The target was a DNA-binding transcriptional regulator of the FadR family from Acinetobacter, and the chain used may be only one domain of it. Regulators of this family typically pair a DNA-binding domain with a helical domain that responds to small molecules.

Target sequence: MRSLGFVETRHGIGTFVKEQTVEQNFLLSNASLETINDIISLLELRISLESEAVFLASERRKQIHIDKMKAALEDFERHISSDANDGTVKADYDFHIAIAEASENQYFVDFLKYLGEKIIPRARVKSIEQSPENREEYLKAVHHDHVNIYNAIVDQDGLLARQMMRAHLSKSIKKFKQ

The site lay mostly on helices of the target. H144, D145 and N148 formed a polar patch; L159, L160, M164 and A167 supplied greasy surface, with Q163 among them; S170 and K171 lay further along the chain, and D157 sat in a loop. The binder was a minibinder of 66 residues.

Starting design: SRRDWIRQMAQYVREGQIDAETLAESIARQSGGDAEVARELEPLLRRYAETGDEDVAEELLEVAER

In this design, helix 1 of the binder placed W5 on the target's L160 and M9 on M164, while Q8 and Y12 hydrogen-bonded to H144 and D145. The following loop contributed Q17, I18 and D19, and helix 2 contributed T22, S26 and R29, the last in a salt bridge with D157. All structures and all binding outcomes described here were computed by a structure prediction model; none was measured in an assay. Each mutant was compared with the parent, meaning the best design up to that point.

The first mutant combined M9Q in helix 1 with S26E and R29K in helix 2. The complex between the target and this variant was predicted to be far weaker than that of the parent, which was retained. In the parent, M9 packed against the target's M164, S26 hydrogen-bonded to D157 and R29 formed a salt bridge with the same aspartate. The model could not place the mutant reliably, so none of its new contacts could be read. One plausible contributor was E26, which would bring a negative charge towards D157, but the three mutations were not separated.

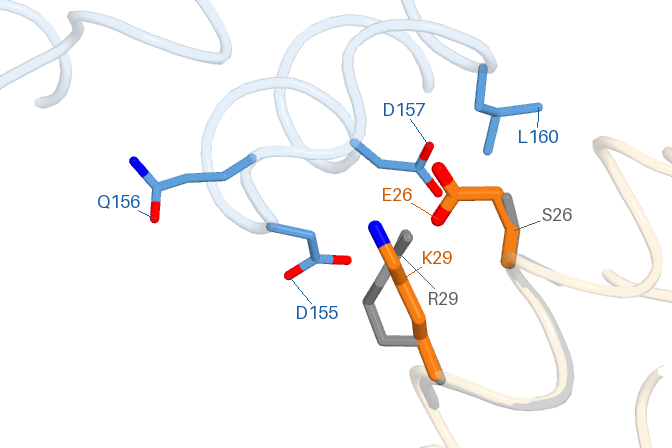
Close-up of S26E and R29K, with the variant laid onto the earlier design's pose and target residues D155, Q156, D157 and L160 drawn; old side chains are gray, new ones orange and target residues blue. Only one of the repeated predictions is pictured each time, with dashes for its possible hydrogen bonds; the text goes by what most predictions agree on, which may be fewer bonds.

The next mutant carried I18V in the loop and S26H in helix 2. Predicted binding after I18V and S26H was much weaker, and the parent again stood. I18 had packed on the target's L160 and Q163, whereas V18 made only marginal contact there, perhaps because valine is smaller. H26 kept the hydrogen bond to D157 and added packing on D155, D157 and L160. Q8 gained a hydrogen bond to N148, but W5 lost its packing on L160. Extra contacts around position 26 therefore did not make up for what was lost, whichever mutation was responsible.

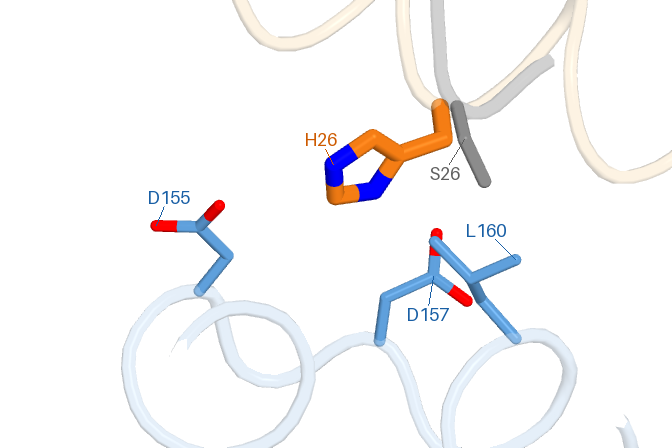
Close-up of S26H, with target residues D155, D157 and L160 drawn.

Three mutations followed together: Q17M in the loop, T22V in helix 2 and E59R in helix 4. In the binder, Q17M, T22V and E59R were together predicted to strengthen binding to the target, and all three passed into the new parent. M17 packed on the target's A167 just as Q17 had. V22 kept the packing of T22 on L159, L160 and Q163 but gave up its hydrogen bond to Q163. A wholly nonpolar side chain probably suits the two leucines, although the gain cannot be assigned to V22 alone. Residue 59 made no steady contact with the target before or after.

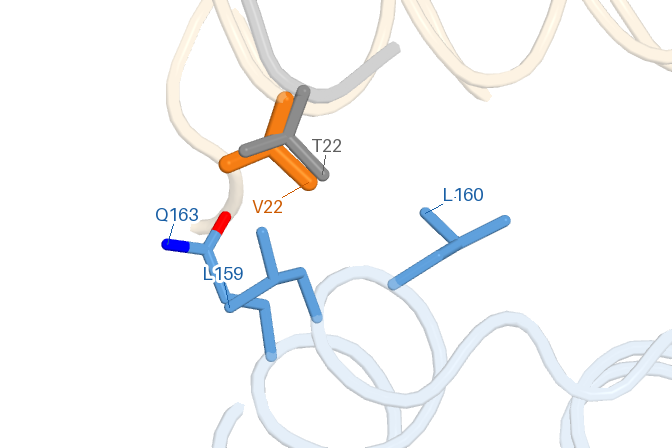
Close-up of T22V, with target residues L159, L160 and Q163 drawn.

The following mutant paired D19S in the loop with R29Y in helix 2. The complex between the target and the D19S, R29Y variant was predicted to be far weaker than the parent's, and neither mutation was kept. The backbone of residue 19 still hydrogen-bonded to the target's Q163, but the side-chain hydrogen bond and packing of D19 were gone. R29 had made a salt bridge with D157 and hydrogen bonds to the backbone of D155 and Q156; Y29 only grazed D155. Tyrosine has no positive charge with which to answer D157, a likely part of the loss. W5 also came away from L160.

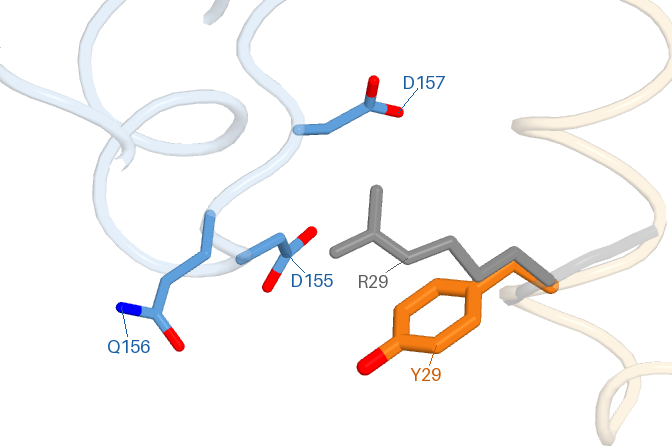
Close-up of R29Y, with target residues D155, Q156 and D157 drawn.

Y12R in helix 1, I18K in the loop and S26E in helix 2 were then introduced together. Binding after these mutations was predicted to be much weaker, so the parent was unchanged. Y12 had hydrogen-bonded to the target's D145 and K171, I18 had packed on L160, and S26 had hydrogen-bonded to D157. The mutant had no reliable predicted placement. R12 would set a positive charge near K171, and K18 would put another beside a leucine, so both are reasonable suspects.

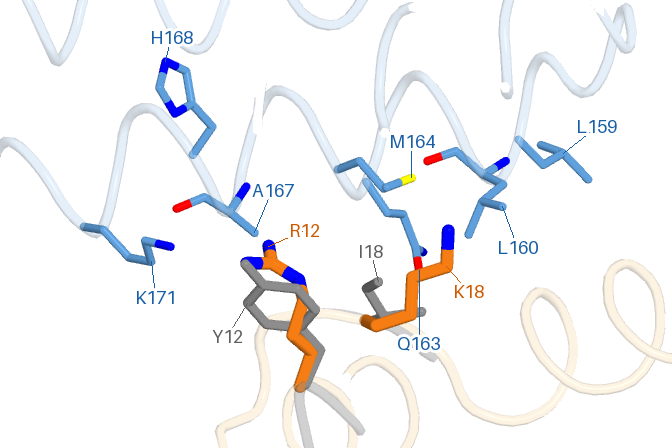
Close-up of Y12R and I18K, with the variant laid onto the earlier design's pose and target residues L159, L160, Q163, M164, A167, H168 and K171 drawn.

The next mutant combined Q8E in helix 1, S31I in helix 2 and D34S in the loop after it. These three mutations in the binder were predicted to strengthen binding to the target, and the mutant became the parent. Q8 had made little contact beyond a light touch on N148. E8 hydrogen-bonded to both H144 and N148 and packed on H144. Its acidic group probably suits the histidine, even though it also lay close to D145, a like charge. I31 and S34 had no steady contact with the target, so E8 offers the only visible explanation, though not an isolated one.

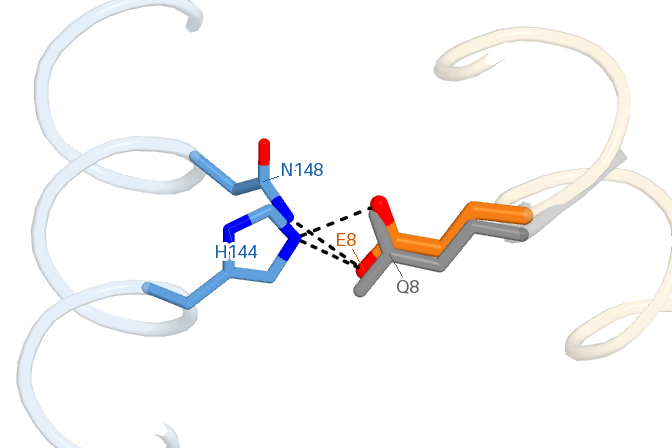
Close-up of Q8E, with target residues H144 and N148 drawn.

E8Q and Y12R in helix 1 were next joined by V22Q in helix 2. The complex between the target and this variant was predicted to be far weaker than the parent's, and the parent was kept. At stake were the contacts of E8 with H144 and N148, those of Y12 with D145, K171 and A167, and the packing of V22 on L159, L160 and Q163. None could be followed into the mutant, whose placement was unreliable. Glutamine at 22 would put a polar group against two leucines, and arginine at 12 would again face K171; either could have contributed.

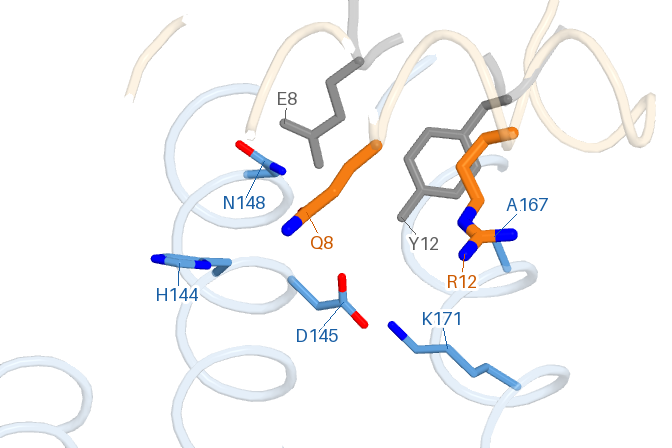
Close-up of Y12R and E8Q, with target residues H144, D145, N148, A167 and K171 drawn.

Two mutations away from the interface came next, P43A in helix 3 and A57V in helix 4. Binding after P43A and A57V was predicted to be stronger, and both were carried into the new parent. Neither position touched the target before or after the change. The one recorded difference at the interface was a loss, as R29 no longer packed on D157 while keeping its salt bridge. The contacts therefore do not explain the improvement.

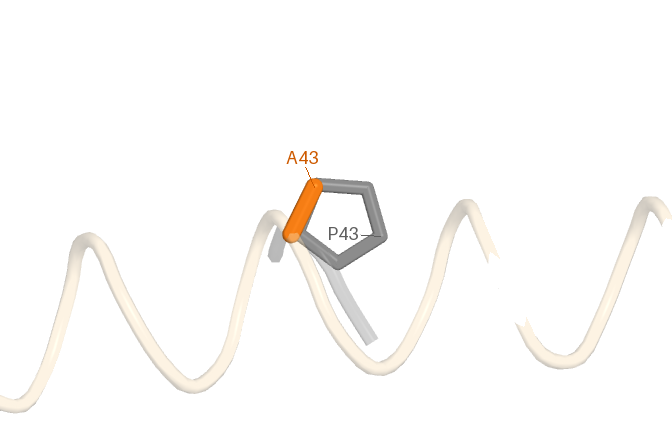
Close-up of P43A, with no target residue close enough to be drawn.

The following mutant carried E8N in helix 1 and R29F in helix 2. Together, E8N and R29F in the binder were predicted to weaken binding to the target greatly, and the parent stood. N8 made no steady contact, so the hydrogen bonds to H144 and N148 vanished. F29 likewise made none, and the salt bridge with D157 went with the arginine's charge. W5 picked up a hydrogen bond to N148 but lost its packing on L160 and M164.

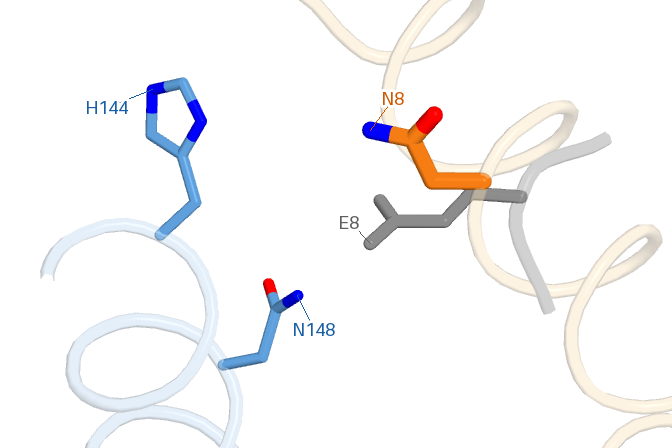
Close-up of E8N, with target residues H144 and N148 drawn.

E8K and Y12H in helix 1 were then combined with S26H in helix 2. The complex between the target and this triple mutant was predicted to be far weaker than the parent's, and nothing was carried forward. K8, with its charge reversed, only grazed H144. H12 lost both the packing of Y12 on A167 and its hydrogen bond to K171. H26 again held its hydrogen bond to D157 and packed on D155, D157 and L160, while W5 exchanged its packing on L160 and M164 for a hydrogen bond to N148.

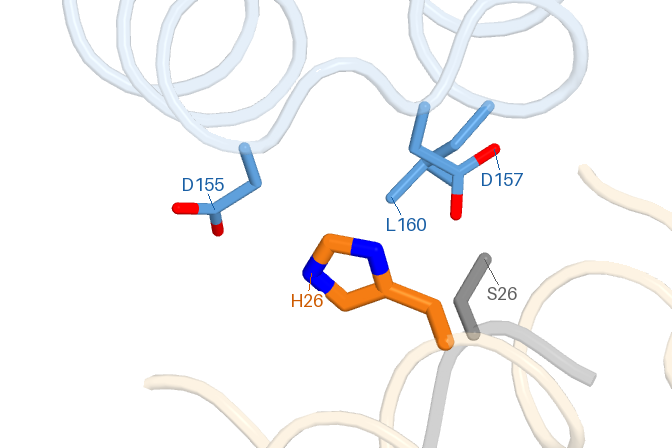
Close-up of S26H, with target residues D155, D157 and L160 drawn.

The next mutant held E8R and Y12L in helix 1 and R29L in helix 2. Predicted binding after E8R, Y12L and R29L was much weaker, and the parent remained. All three new side chains lacked steady contact with the target, and the whole binder shifted in its predicted pose. L29 could not pair with D157, and L12 had no hydroxyl with which to replace the tyrosine's hydrogen bond to K171. Because the pose moved, the separate contributions cannot be told apart.

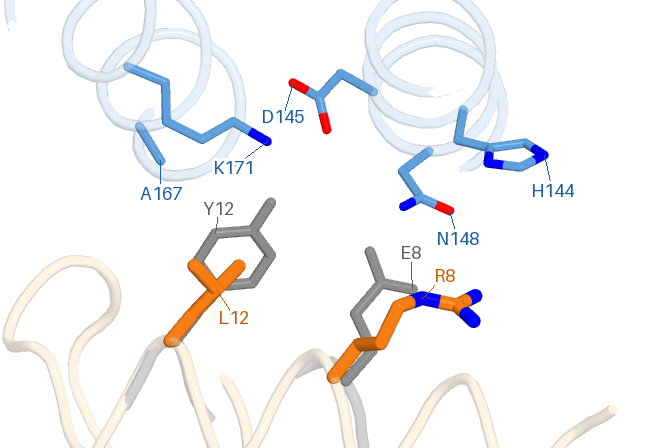
Close-up of E8R and Y12L, with target residues H144, D145, N148, A167 and K171 drawn.

E8A and M9F in helix 1 were tested with M17A in the loop. In the binder, this combination was predicted to weaken binding to the target greatly, leaving the parent in place. A8 made no steady contact, having no polar group to offer H144 or N148. F9 still packed on M164 and added N148, while A17 scarcely reached A167 and Q163. W5 lost L160 and M164, and Y12 lost A167. The phenylalanine's own contacts thus looked adequate, but the surrounding interface had thinned.

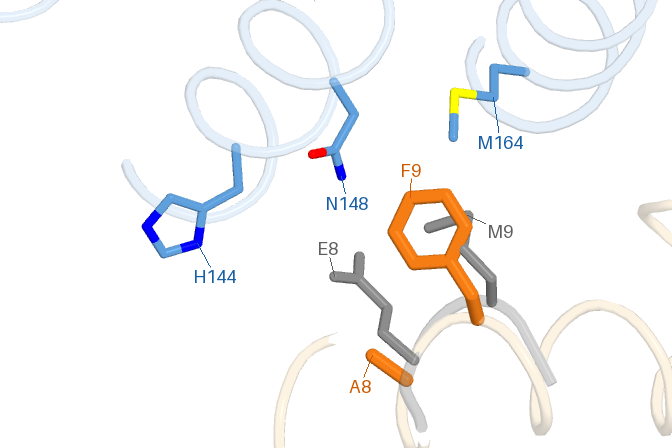
Close-up of M9F and E8A, with target residues H144, N148 and M164 drawn.

M17Q in the loop, which restored the starting residue, was paired with A38R in helix 3. The complex between the target and the M17Q, A38R variant was predicted to be about as tight as the parent's, and the parent was kept. Q17 packed on A167 as M17 had, and residue 38 had no steady contact in either form. Both long side chains can evidently cover this alanine in the model.

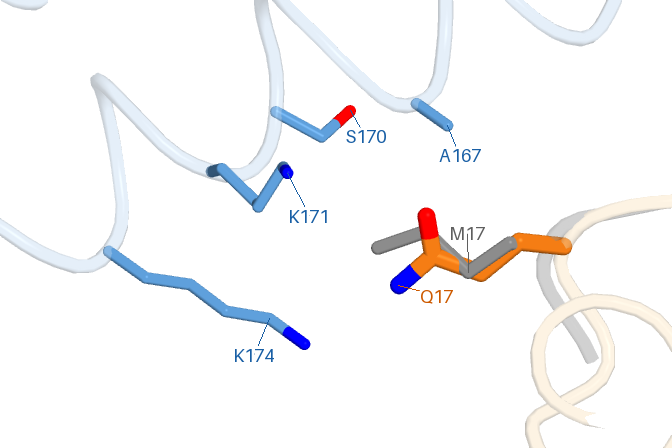
Close-up of M17Q, with target residues A167, S170, K171 and K174 drawn.

The next mutant changed helix 2 twice, with V22N and S26Y. Binding after V22N and S26Y was predicted to be much weaker, and the parent stood. V22 had packed on L159, L160 and Q163; N22, which is polar, kept only L159. Y26 exchanged the hydrogen bond to D157 for one to D155 and packed on D155, D157 and L160. Elsewhere, W5 lost L160 and M164, and E8 lost its hydrogen bond to N148.

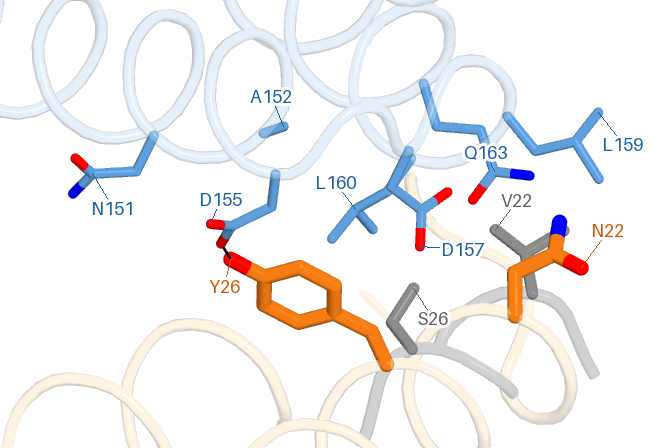
Close-up of S26Y and V22N, with target residues N151, A152, D155, D157, L159, L160 and Q163 drawn.

I18A in the loop and V22I in helix 2 followed. These mutations in the binder were predicted to weaken binding to the target, though less drastically than many others, and the parent was retained. A18 left L160 and only brushed Q163, as might be expected of so small a side chain. I22 kept L159 and Q163 but not L160. D19 lost its side-chain contacts with Q163 and W5 its packing on M164, while Y12 gained M164 and M17 gained K171.

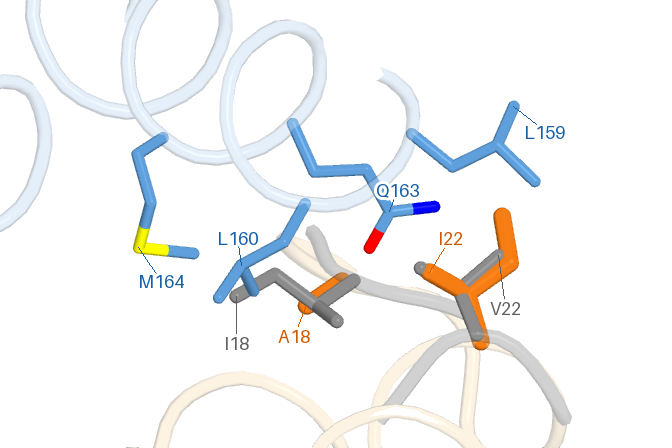
Close-up of V22I and I18A, with target residues L159, L160, Q163 and M164 drawn.

Three nonpolar side chains were then exchanged for others: W5V and M9I in helix 1, and I18W in the loop. The complex between the target and this variant was predicted to be far weaker than the parent's, which stayed. In the parent, W5 packed on L160 and M164, M9 on M164 and I18 on L160. The mutant had no dependable placement. Valine is much smaller than tryptophan, so lost coverage at position 5 may have mattered, but the mutations were not separated.

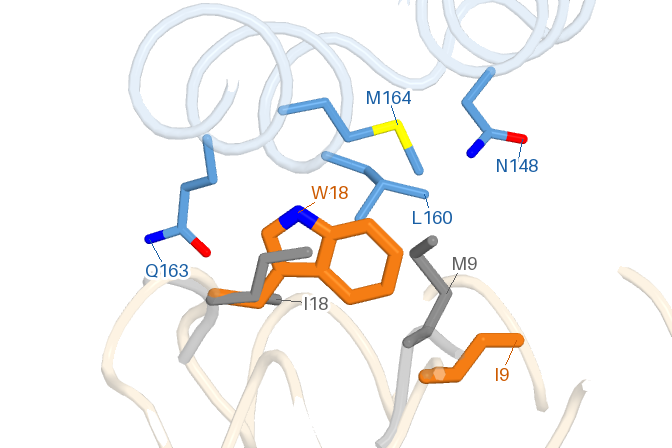
Close-up of I18W and M9I, with the variant laid onto the earlier design's pose and target residues N148, L160, Q163 and M164 drawn.

W5S in helix 1 and I18Q in the loop were next made together. Predicted binding after W5S and I18Q was much weaker, and the parent was unchanged. Both original side chains packed on L160, and W5 also covered M164. Small, polar serine and polar glutamine are poor matches for that greasy surface, which probably contributed to the failure to find a reliable placement.

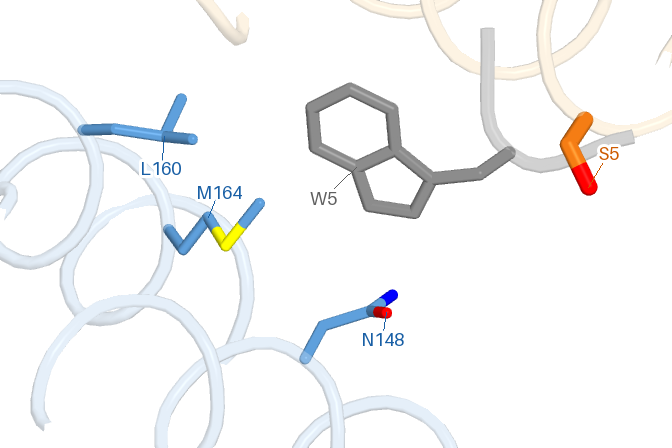
Close-up of W5S, with the variant laid onto the earlier design's pose and target residues N148, L160 and M164 drawn.

The last mutant carried I18N and D19N in the loop with V22T in helix 2. In the binder, the three mutations were predicted to weaken binding to the target greatly, and none was kept. They affected the packing of I18 on L160, the hydrogen bonds and packing of D19 on Q163, and the packing of V22 on L159, L160 and Q163. No reliable placement was predicted. Asparagine at 18 would set a polar group against a leucine, a likely handicap, but the three effects remain entangled.

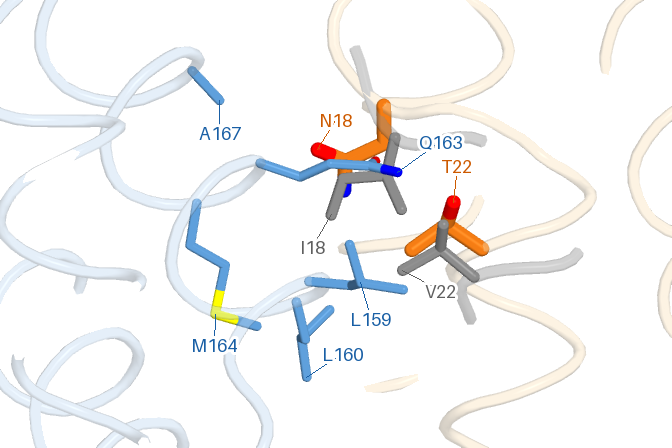
Close-up of V22T and I18N, with target residues L159, L160, Q163, M164 and A167 drawn.

The best design was therefore the parent that had stood since P43A and A57V. It differed from the starting design by Q8E, Q17M, T22V, S31I, D34S, P43A, A57V and E59R, and was predicted to bind far more tightly.

Final design: SRRDWIREMAQYVREGMIDAEVLAESIARQIGGSAEVARELEALLRRYAETGDEDVVERLLEVAER

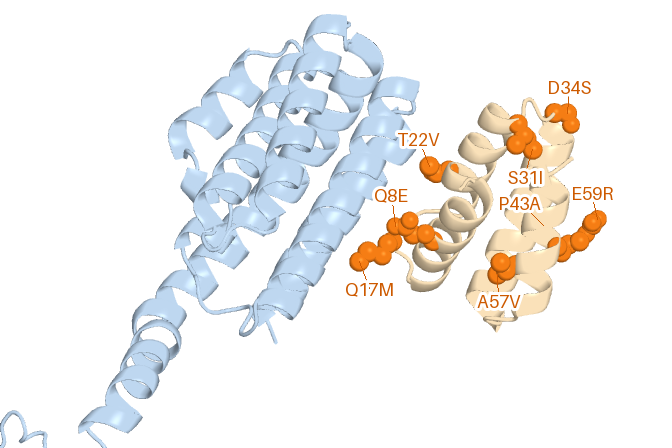
The whole final complex, with the target in pale blue, the binder in pale orange and the side chains that differ from the starting design shown as orange spheres.

Taken together, the predictions favored a binder that laid nonpolar side chains along L159, L160 and M164 and set charged or polar ones at the edges. Every mutant carried more than one mutation, so these lessons describe positions with varying doubt. W5, M9 and I18 were best left alone: polar replacements, and the other nonpolar ones tried, all appeared in weaker mutants. At position 22, valine was favored, whereas asparagine, glutamine and a return to threonine accompanied large losses and isoleucine a more moderate one.

Around the rim, the predictions favored glutamate at position 8, facing H144 and N148, and tyrosine at 12, reaching A167 and K171. Arginine at 29 was favored opposite D157; uncharged replacements lost the salt bridge, and even lysine appeared only in a much weaker mutant. Aspartate at 19 was favored for its contacts with Q163, and small serine at 26 for its hydrogen bond to D157. Larger side chains at 26 did no better even where they touched more of the target. Position 17 was more forgiving, accepting methionine or glutamine over A167, while alanine there reached little.

What to avoid, on these predictions, is polarity against the leucines, lost positive charge opposite D157, and added positive charge near K171. Changes away from the interface can still matter, as P43A and A57V suggested, but the contacts gave no rule for choosing them.